A tyrosine on one of the target's β-strands offers a broad aromatic face with a polar tip, so a binder can meet it with nonpolar surface, a hydrogen bond, or both. The target is a bacterial L,D-TPase catalytic domain-containing protein; L,D-transpeptidases crosslink the peptidoglycan of the cell wall. The binder is a minibinder of 63 residues. Every structure and every binding effect described here is a computer prediction, not a measurement.

Target sequence: MDALAYINNILNQDDIYAGQVLVIPPLDLVVPTPDPDKVVNKLILVVLDEQKVYVYGNGELLKEFVVSSGTSKHPTVTGTYQIYVKLEWTTMSGPGYYLENVPHTMYFFKGYGLHGTYWHNNFGTPMSHGCVNLSLPDAETLYDWAEVGTTVRIVQSRDDL

Starting binder sequence: QRYITEEEYRREFRRIVRFLRDLLRNSDREYSEYELARIVLEAFNGNVPINILFDAIDYVLSQ

Backbone model:
Amino acid sequence: MDALAYINNILNQDDIYAGQVLVIPPLDLVVPTPDPDKVVNKLILVVLDEQKVYVYGNGELLKEFVVSSGTSKHPTVTGTYQIYVKLEWTTMSGPGYYLENVPHTMYFFKGYGLHGTYWHNNFGTPMSHGCVNLSLPDAETLYDWAEVGTTVRIVQSRDDL
Amino acid sequence: QRYITEEEYRREFRRIVRFLRDLLRNSDREYSEYELARIVLEAFNGNVPINILFDAIDYVLSQ
């Protein structure tokens, strides 16, 4: 295997287990008592067949956004994850793409994340290499609300809830 | 379209491995894979190829 083939194989590895399931029930709300004004149970629900994100706080729908998820060739992985890092700016690169200054990025599993998108406006249509693309204002809104540890649940259809 | 060359991969891999080793040598706590990823991404302001990052973490944790 030559060097470019080796690097491309590494860059194309999607290490998602078939059958990897983190079951977090839909928001059946348990509200901690210490601060009644604080939202403590946060959920970002991604419904792939709708190309929408639904934002829940303590079981209440707060916002919804039209998004663009991964194409059939590079699908967004279903499952239940937690945001592990938030980056106001990041560089995203891989086979066939190089994107500088991607704003409001929230990674939830390896290189999969939700982020702002300055390079297209085709929200509602799968466009990405697996990330969830939001418009610039929608990404900023979600980023300002979400925390490290916020649950991201990704389903193909609402029927899978 | 831009691809990462083998030389670029090795350079970035070694840079991340050095950072991770310095972090772990200077700390008593244990870190999860995603905690390490977060620390590196924050330290480099997101200027880290994400696949190389996870390769480097897997390498260091396998030592």

The tyrosine is the target's Y84. Three binder residues lie against it at the start: Y34 and A37 on helix 2, and F54 on helix 3. Nearby, binder R38 and L41 cover the target's V85, and the binder's G46 loop hydrogen-bonds to the target's T90 and T91. Each variant below is compared with the reference, meaning the best design so far.

Problem: The reference has Y34 on helix 2, which touches the target's Y84 and whose side chain hydrogen-bonds to the backbone of K110. Tell me plainly whether Y to V at position 34 helps or harms the binder's binding.

Solution: Helps, by prediction, and the variant becomes the reference. V34 still touches Y84 but loses the hydrogen bond to K110. The pose shifts: binder I4 now meets Y98, R38 meets Y84 and E42 meets V85, while F54 leaves Y84. Perhaps the smaller side chain makes room for this rearrangement.

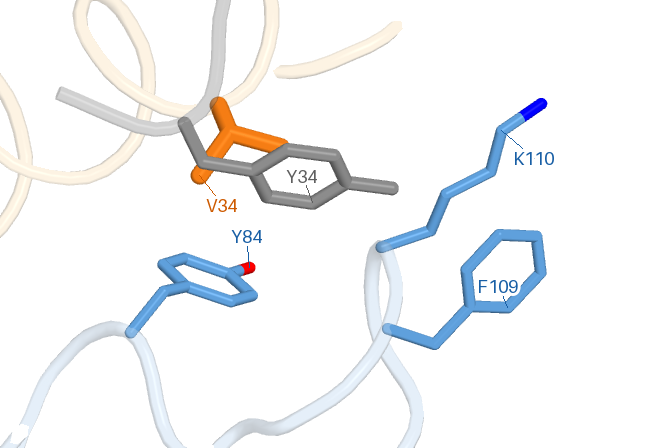
Y34V in close-up, with the old side chain in gray, the new one in orange, and the target's Y84, F109 and K110 in blue. Dashes in these pictures mark polar contacts in a single prediction; the description keeps to bonds found in a majority of the models.

Problem: Two replacements come together: L to Y at position 41 and I to L at position 50. L41, on helix 2, touches the target's V85, L87 and Y107. I50, on helix 3, touches M92, S93, Y107 and G111, and its backbone hydrogen-bonds to S93. Describe the binding consequence.

Solution: Decline, and a large one is predicted. The reference stays. The model settles on no reliable placement, so there are no new contacts to read. Tyrosine is bulkier and more polar than leucine, which may suit this nonpolar patch poorly, but the pair cannot be separated here.

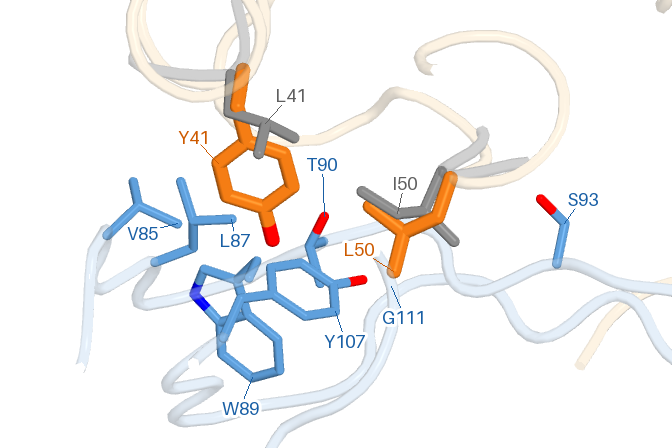
L41Y and I50L laid onto the earlier design's pose, near the target's V85, L87, W89, T90, S93, Y107 and G111.

Problem: Now P to T at position 49 joins I to L at position 50. P49, in the loop before helix 3, touches the target's Y98; I50 has the contacts just described. If you tried this pair in the binder, what outcome for binding would you anticipate?

Solution: A decline, again predicted to be large, so the reference is unchanged. Once more no dependable pose emerges. I50L is common to this variant and the previous one, which makes it a suspect, but neither variant tests it alone.

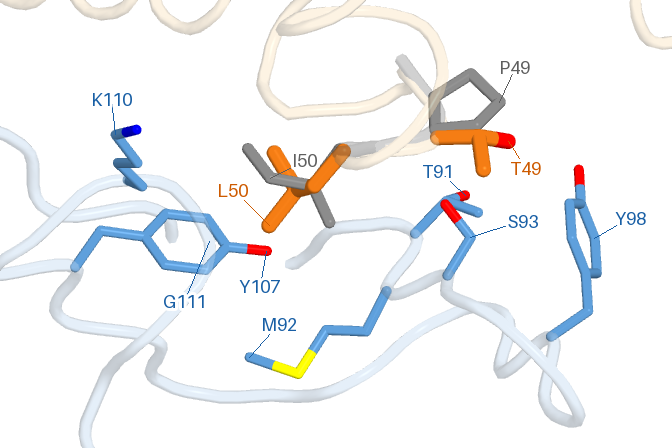
P49T and I50L laid onto the earlier design's pose, near the target's T91, M92, S93, Y98, Y107, K110 and G111.

Problem: N51, on helix 3, touches the target's S93 and G94, and hydrogen-bonds to S93 through both its backbone and its side chain. How would you characterise the impact of N to L at position 51 on the bound state?

Solution: The bound state is predicted to be strongly destabilised, and the reference stays. L51 touches G94 and P95, but both hydrogen bonds to S93 are gone. Binder I50 also loses M92 and S93. A likely reason is that leucine's side chain cannot hydrogen-bond as asparagine's does.

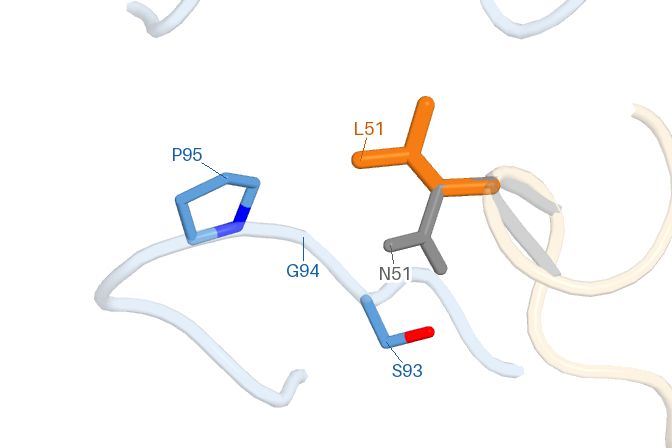
N51L, with the old binder laid onto the new pose, near the target's S93, G94 and P95.

Problem: Position 50 returns, this time alone. I50 touches the target's M92, S93, Y107 and G111, with a backbone hydrogen bond to S93. Is the I to N variant worse at binding the target than the reference?

Solution: No, it is predicted to be better, and it becomes the reference. The side chain of N50 hydrogen-bonds to the backbones of S93 and G111, its own backbone pairs with that of T91, and it still touches M92 and Y107. The gain plausibly comes from a polar side chain that can hydrogen-bond where isoleucine's cannot.

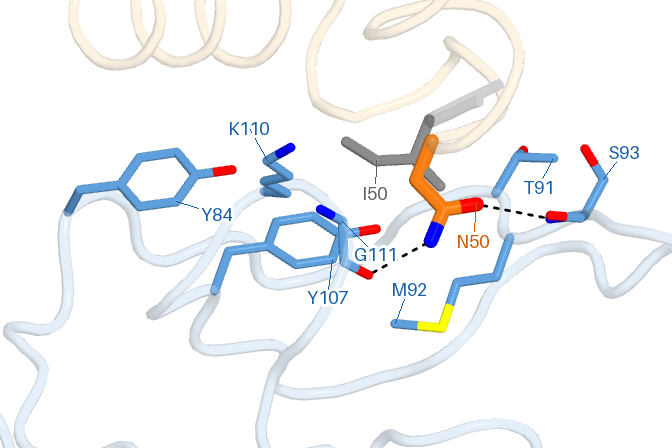
I50N in close-up, near the target's Y84, T91, M92, S93, Y107, K110 and G111.

Problem: R38, on helix 2, now touches the target's Y84, V85 and V148. I need a binder at least as good as the reference. Does the R to W variant at position 38 clear that bar?

Solution: No, it is predicted to fall far short, and the reference stays. The model gives no trustworthy pose, so the contacts cannot explain the result. The replacement removes a positive charge and adds a bulky aromatic group; either could matter.

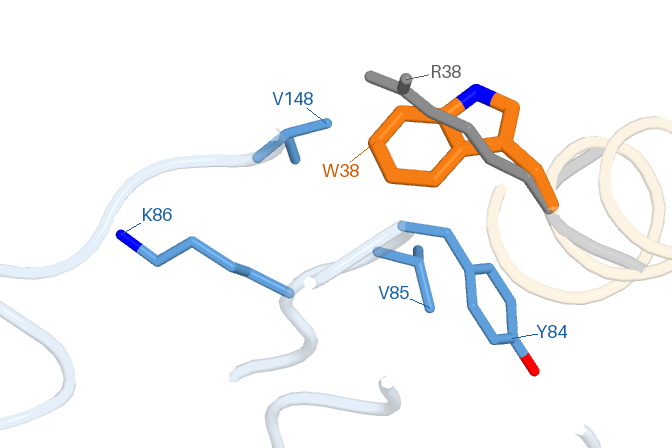
R38W laid onto the earlier design's pose, near the target's Y84, V85, K86 and V148.

Problem: The same R38, with the same three contacts, is now cut down to alanine. Tell me plainly whether R to A at position 38 helps or harms the binder's binding.

Solution: Harms, and the predicted loss is large. The reference stays. A38 touches only V85, giving up Y84 and V148, although binder P49 picks up Y98. Alanine is much smaller than arginine and carries no charge, so it probably covers too little here.

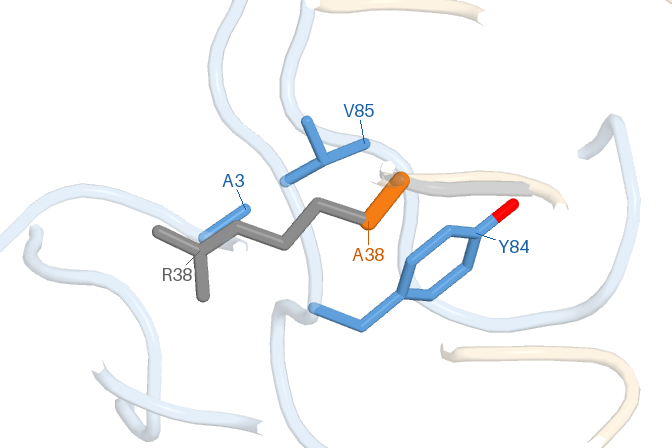
R38A, with the old binder laid onto the new pose, near the target's A3, Y84 and V85.

Problem: N50 hydrogen-bonds through its side chain to the backbones of the target's S93 and G111, pairs backbone to backbone with T91, and touches M92 and Y107. Describe the binding consequence of the N to S variant at position 50.

Solution: None, or close to it, is the prediction; the reference is kept. S50 holds the T91 pairing and bonds to S93 through both side chain and backbone, but loses G111, M92 and Y107. Binder N51 regains a backbone hydrogen bond to S93. Serine is also small and polar, which may be why it serves about as well.

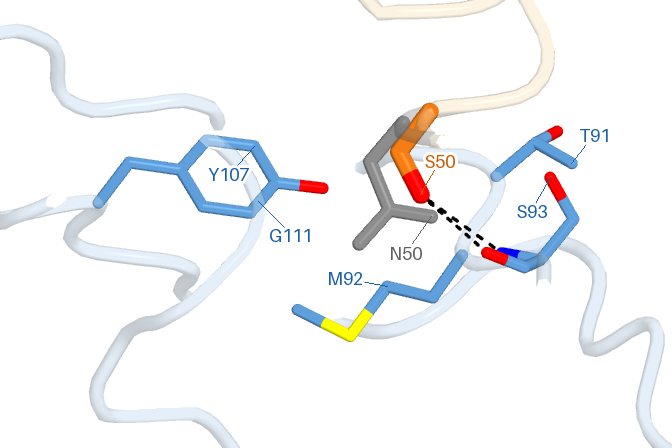
N50S in close-up, near the target's T91, M92, S93, Y107 and G111.

Problem: F54, on helix 3, touches the target's K110 and G111. If you tried F to E at position 54 in the binder, what outcome for binding would you anticipate?

Solution: A decline, predicted to be large, so the reference stays. No credible pose results. Glutamate's charge is opposite to that of K110, yet this does not rescue the variant; the lost aromatic surface may cost more.

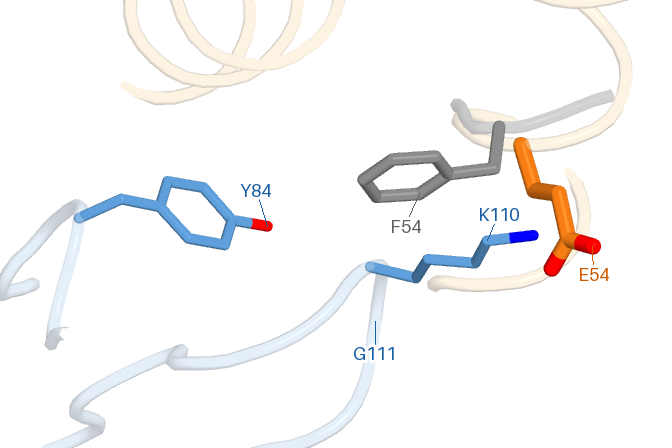
F54E laid onto the earlier design's pose, near the target's Y84, K110 and G111.

Problem: Two replacements come together: E to L at position 42 and F to W at position 54. E42, on helix 2, touches the target's V85; F54 touches K110 and G111. How would you characterise their impact on the bound state?

Solution: The bound state is predicted to be stabilised, and this variant becomes the reference. L42 touches both L29 and V85. W54 keeps K110, and its side chain hydrogen-bonds to Y84 and to the backbone of K110. Nonpolar leucine plausibly suits L29 and V85 better than charged glutamate, but the gain belongs to the pair.

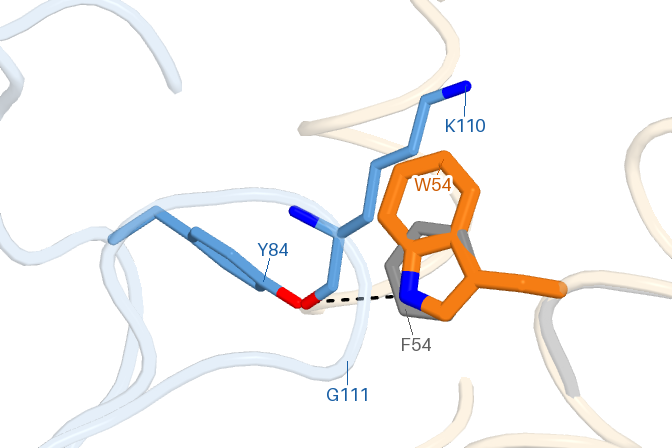
F54W, with the old binder laid onto the new pose, near the target's Y84, K110 and G111.

Problem: In the binder's first loop, R2 touches the target's Y98 and pairs with it backbone to backbone, while I4 also touches Y98. Is the variant with R to S at position 2 and I to A at position 4 worse at binding the target than the reference?

Solution: Yes, it is predicted to be far worse, and the reference stays. S2 only grazes Y97 and Y98, and A4 has no lasting contact. Farther off, N50 loses M92 and its bond to S93. Both new side chains are smaller, which probably weakens the cover over Y98; their shares cannot be divided.

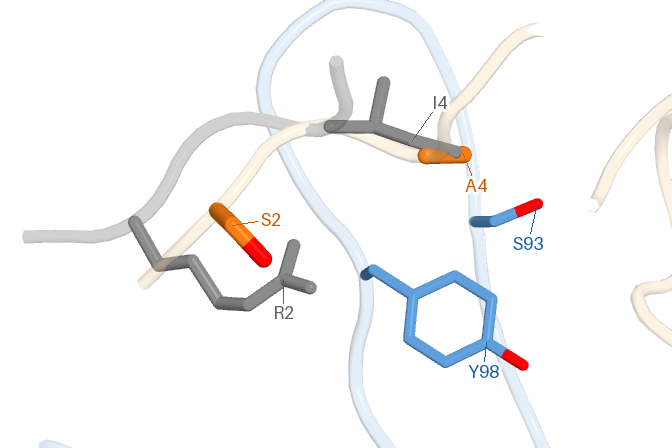
R2S and I4A in close-up, near the target's S93 and Y98.

Problem: G46, in the loop after helix 2, makes a backbone hydrogen bond to the target's T90 and pairs backbone to backbone with T91. I need a binder at least as good as the reference. Does the G to L variant at position 46 clear that bar?

Solution: No, it is predicted to fall far short. The reference stays. L46 touches L87, but both hydrogen bonds disappear, and binder A37 loses Y84. Glycine has no side chain, so the likely trouble is the bulk that leucine brings to a close backbone contact.

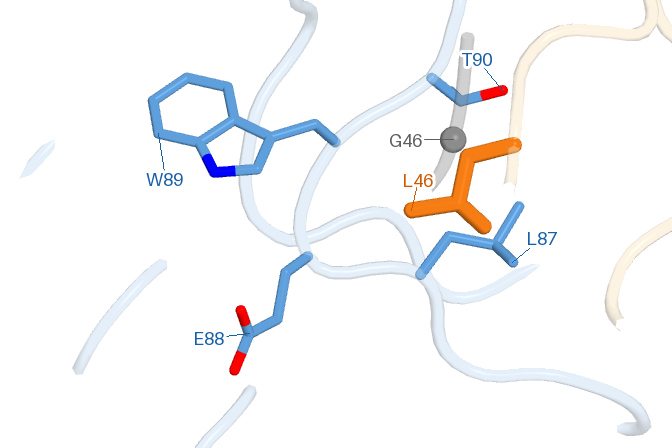
G46L in close-up, near the target's L87, E88, W89 and T90.

Problem: Here L to I at position 42 is combined with G to F at position 46. L42 touches the target's L29 and V85; G46 holds T90 and T91 as before. Tell me plainly whether this pair helps or harms the binder's binding.

Solution: Harms, with a large predicted loss, and the reference stays. I42 has only a faint contact with P25. F46 touches L87 and loses both hydrogen bonds, just as L46 does. A new salt bridge from binder D58 to K110 does not make up for it. Bulk at position 46 is again a likely cause, though the share due to L42I is unknown.

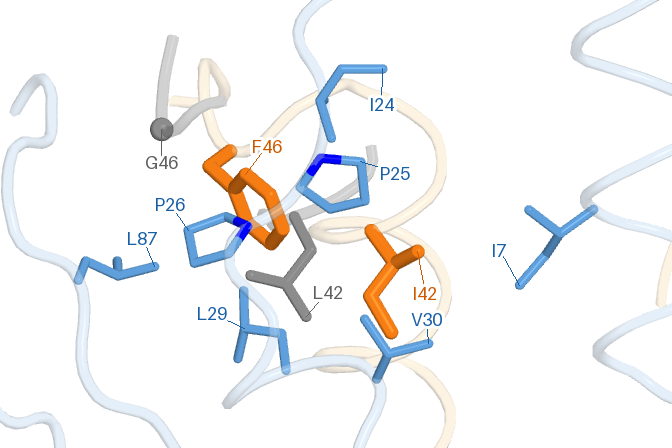
L42I and G46F in close-up, near the target's I7, I24, P25, P26, L29, V30 and L87.

Problem: E35, on helix 2, has only a slight contact with the target's V30. Describe the binding consequence of the E to F variant at position 35.

Solution: Decline, plain rather than large, by prediction. The reference stays. F35 reaches the target's L22 and the pose shifts. A nonpolar contact is gained, so the contacts do not explain the loss.

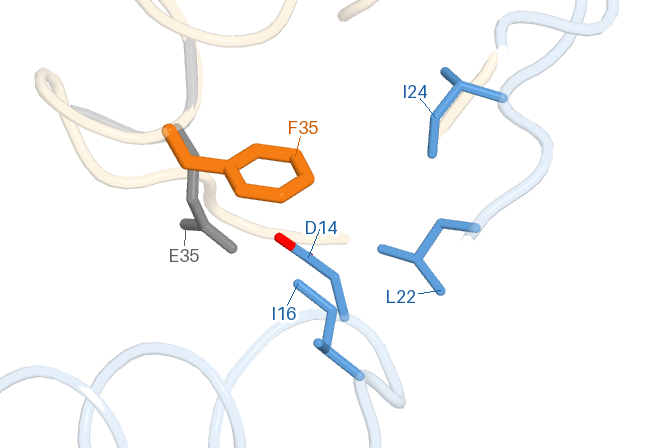
E35F, with the old binder laid onto the new pose, near the target's D14, I16, L22 and I24.

Problem: I52, on helix 3, lightly meets the target's S93. If you tried I to V at position 52 in the binder, what outcome for binding would you anticipate?

Solution: A decline, and a surprisingly large one is predicted for so small a replacement. The reference stays. V52 has no stable contact with the target. Elsewhere A37 loses Y84, N50 loses Y107, and W54 loses its hydrogen bond to Y84. Why the pose moves this way is not clear from the contacts.

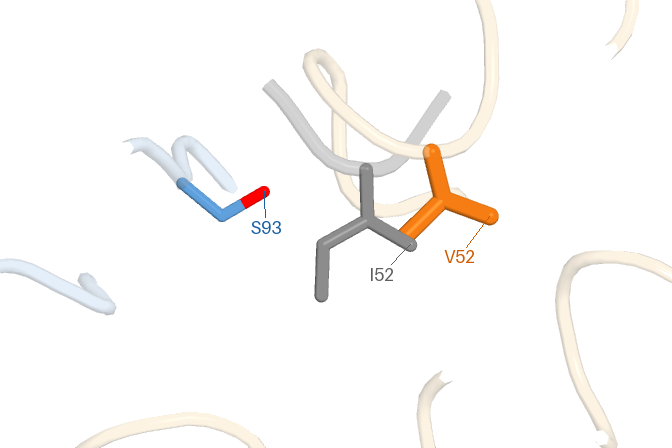
I52V in close-up, near the target's S93.

Problem: D22, on helix 1, and Y31, in a loop, have no lasting contact with the target. How would you characterise the impact of D to V at position 22 together with Y to M at position 31 on the bound state?

Solution: The bound state is predicted to be essentially unaltered, and the reference is kept. V22 touches the target's I16 and M31 touches I24. These extra nonpolar contacts bring no visible benefit as a pair.

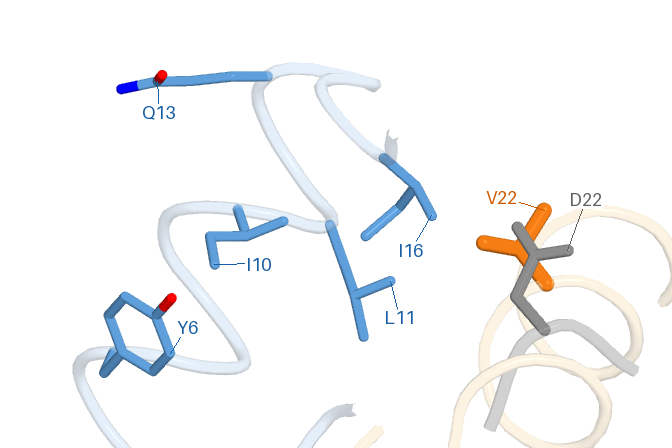
D22V in close-up, near the target's Y6, I10, L11, Q13 and I16.

Problem: N47, next to G46 in the loop, has a light contact with the target's T91. Is the N to S variant at position 47 worse at binding the target than the reference?

Solution: Yes, it is predicted to be worse, though not drastically. The reference stays. S47 has the same light contact with T91, while A37 loses Y84 in a shifted pose. The local contacts hardly change, so they leave the result largely unexplained.

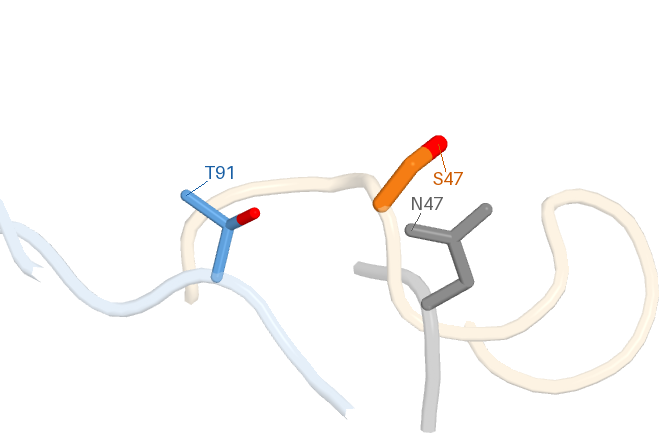
N47S in close-up, near the target's T91.

Problem: D to V at position 22 now comes with L to V at position 41. D22 has no lasting contact with the target; L41 touches V85, L87 and Y107. I need a binder at least as good as the reference. Does this variant clear that bar?

Solution: No, it is predicted to fall far short, and the reference stays. V22 touches the target's L22 and I24. V41 keeps V85 and L87 but loses Y107, and A37 loses Y84. D22V sits in an earlier pair that is neutral, so L41V is the likelier culprit, perhaps because valine is shorter than leucine.

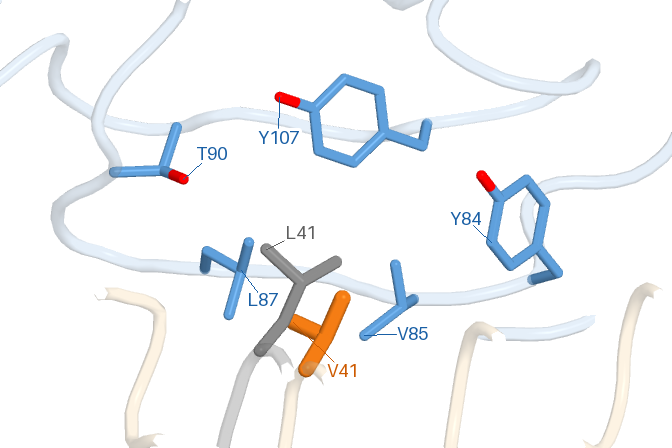
L41V in close-up, near the target's Y84, V85, L87, T90 and Y107.

Problem: In the current reference, the side chain of R38 hydrogen-bonds to the backbones of the target's L29 and Y84, and it touches V85. Tell me plainly whether R to L at position 38 helps or harms the binder's binding.

Solution: Harms, with a large predicted loss, and the reference stays. L38 touches P32 and V85, but both hydrogen bonds vanish. A37 also loses Y84 and L42 loses V85. Leucine can offer nonpolar contact but cannot hydrogen-bond through its side chain, which is the probable cost.

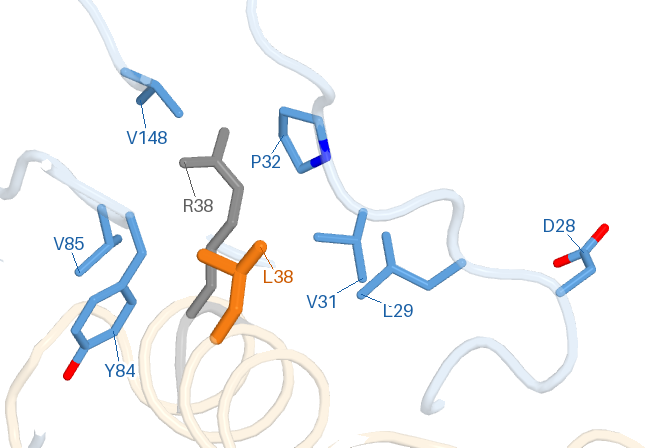
R38L in close-up, near the target's D28, L29, V31, P32, Y84, V85 and V148.

The best design overall carries Y34V, I50N, E42L and F54W, and is predicted to bind far better than the starting design.

Final binder sequence: QRYITEEEYRREFRRIVRFLRDLLRNSDREYSEVELARIVLLAFNGNVPNNILWDAIDYVLSQ

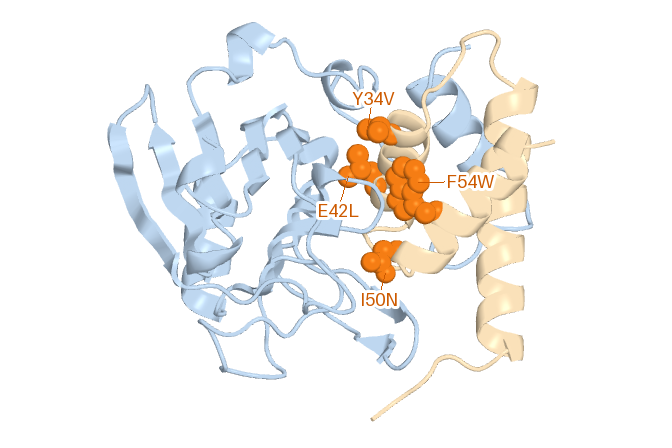
The whole final complex, with the target in pale blue, the binder in pale orange, and the side chains that differ from the start as orange spheres.

What does this target want from a binder? The predictions favor a helix 2 that lays nonpolar side chains along the target's strands, with one arginine among them. Keep R38: tryptophan, alanine and leucine are all predicted to be much worse. Keep leucine at 41, where tyrosine and valine both appear in failing pairs. Valine at 34 is favored over tyrosine, and leucine at 42 over glutamate, though the latter is tested only alongside F54W.

Near the target's S93, small polar side chains are favored. At position 50, asparagine improves on isoleucine and serine roughly equals asparagine. At 51, keep asparagine rather than leucine. At 54, by K110 and Y84, an aromatic residue looks right: glutamate fails, and tryptophan succeeds in its pair.

Leave G46 without a side chain, so that its backbone can reach T90 and T91. Keep R2 and I4 over Y98, since shrinking both together is predicted to be costly. Be cautious even where contacts are faint, as at 35, 47 and 52, because replacements there are also predicted to weaken binding. Above all, do not count on added nonpolar contact alone: it does not make up for lost hydrogen bonds at 38, 46 or 51.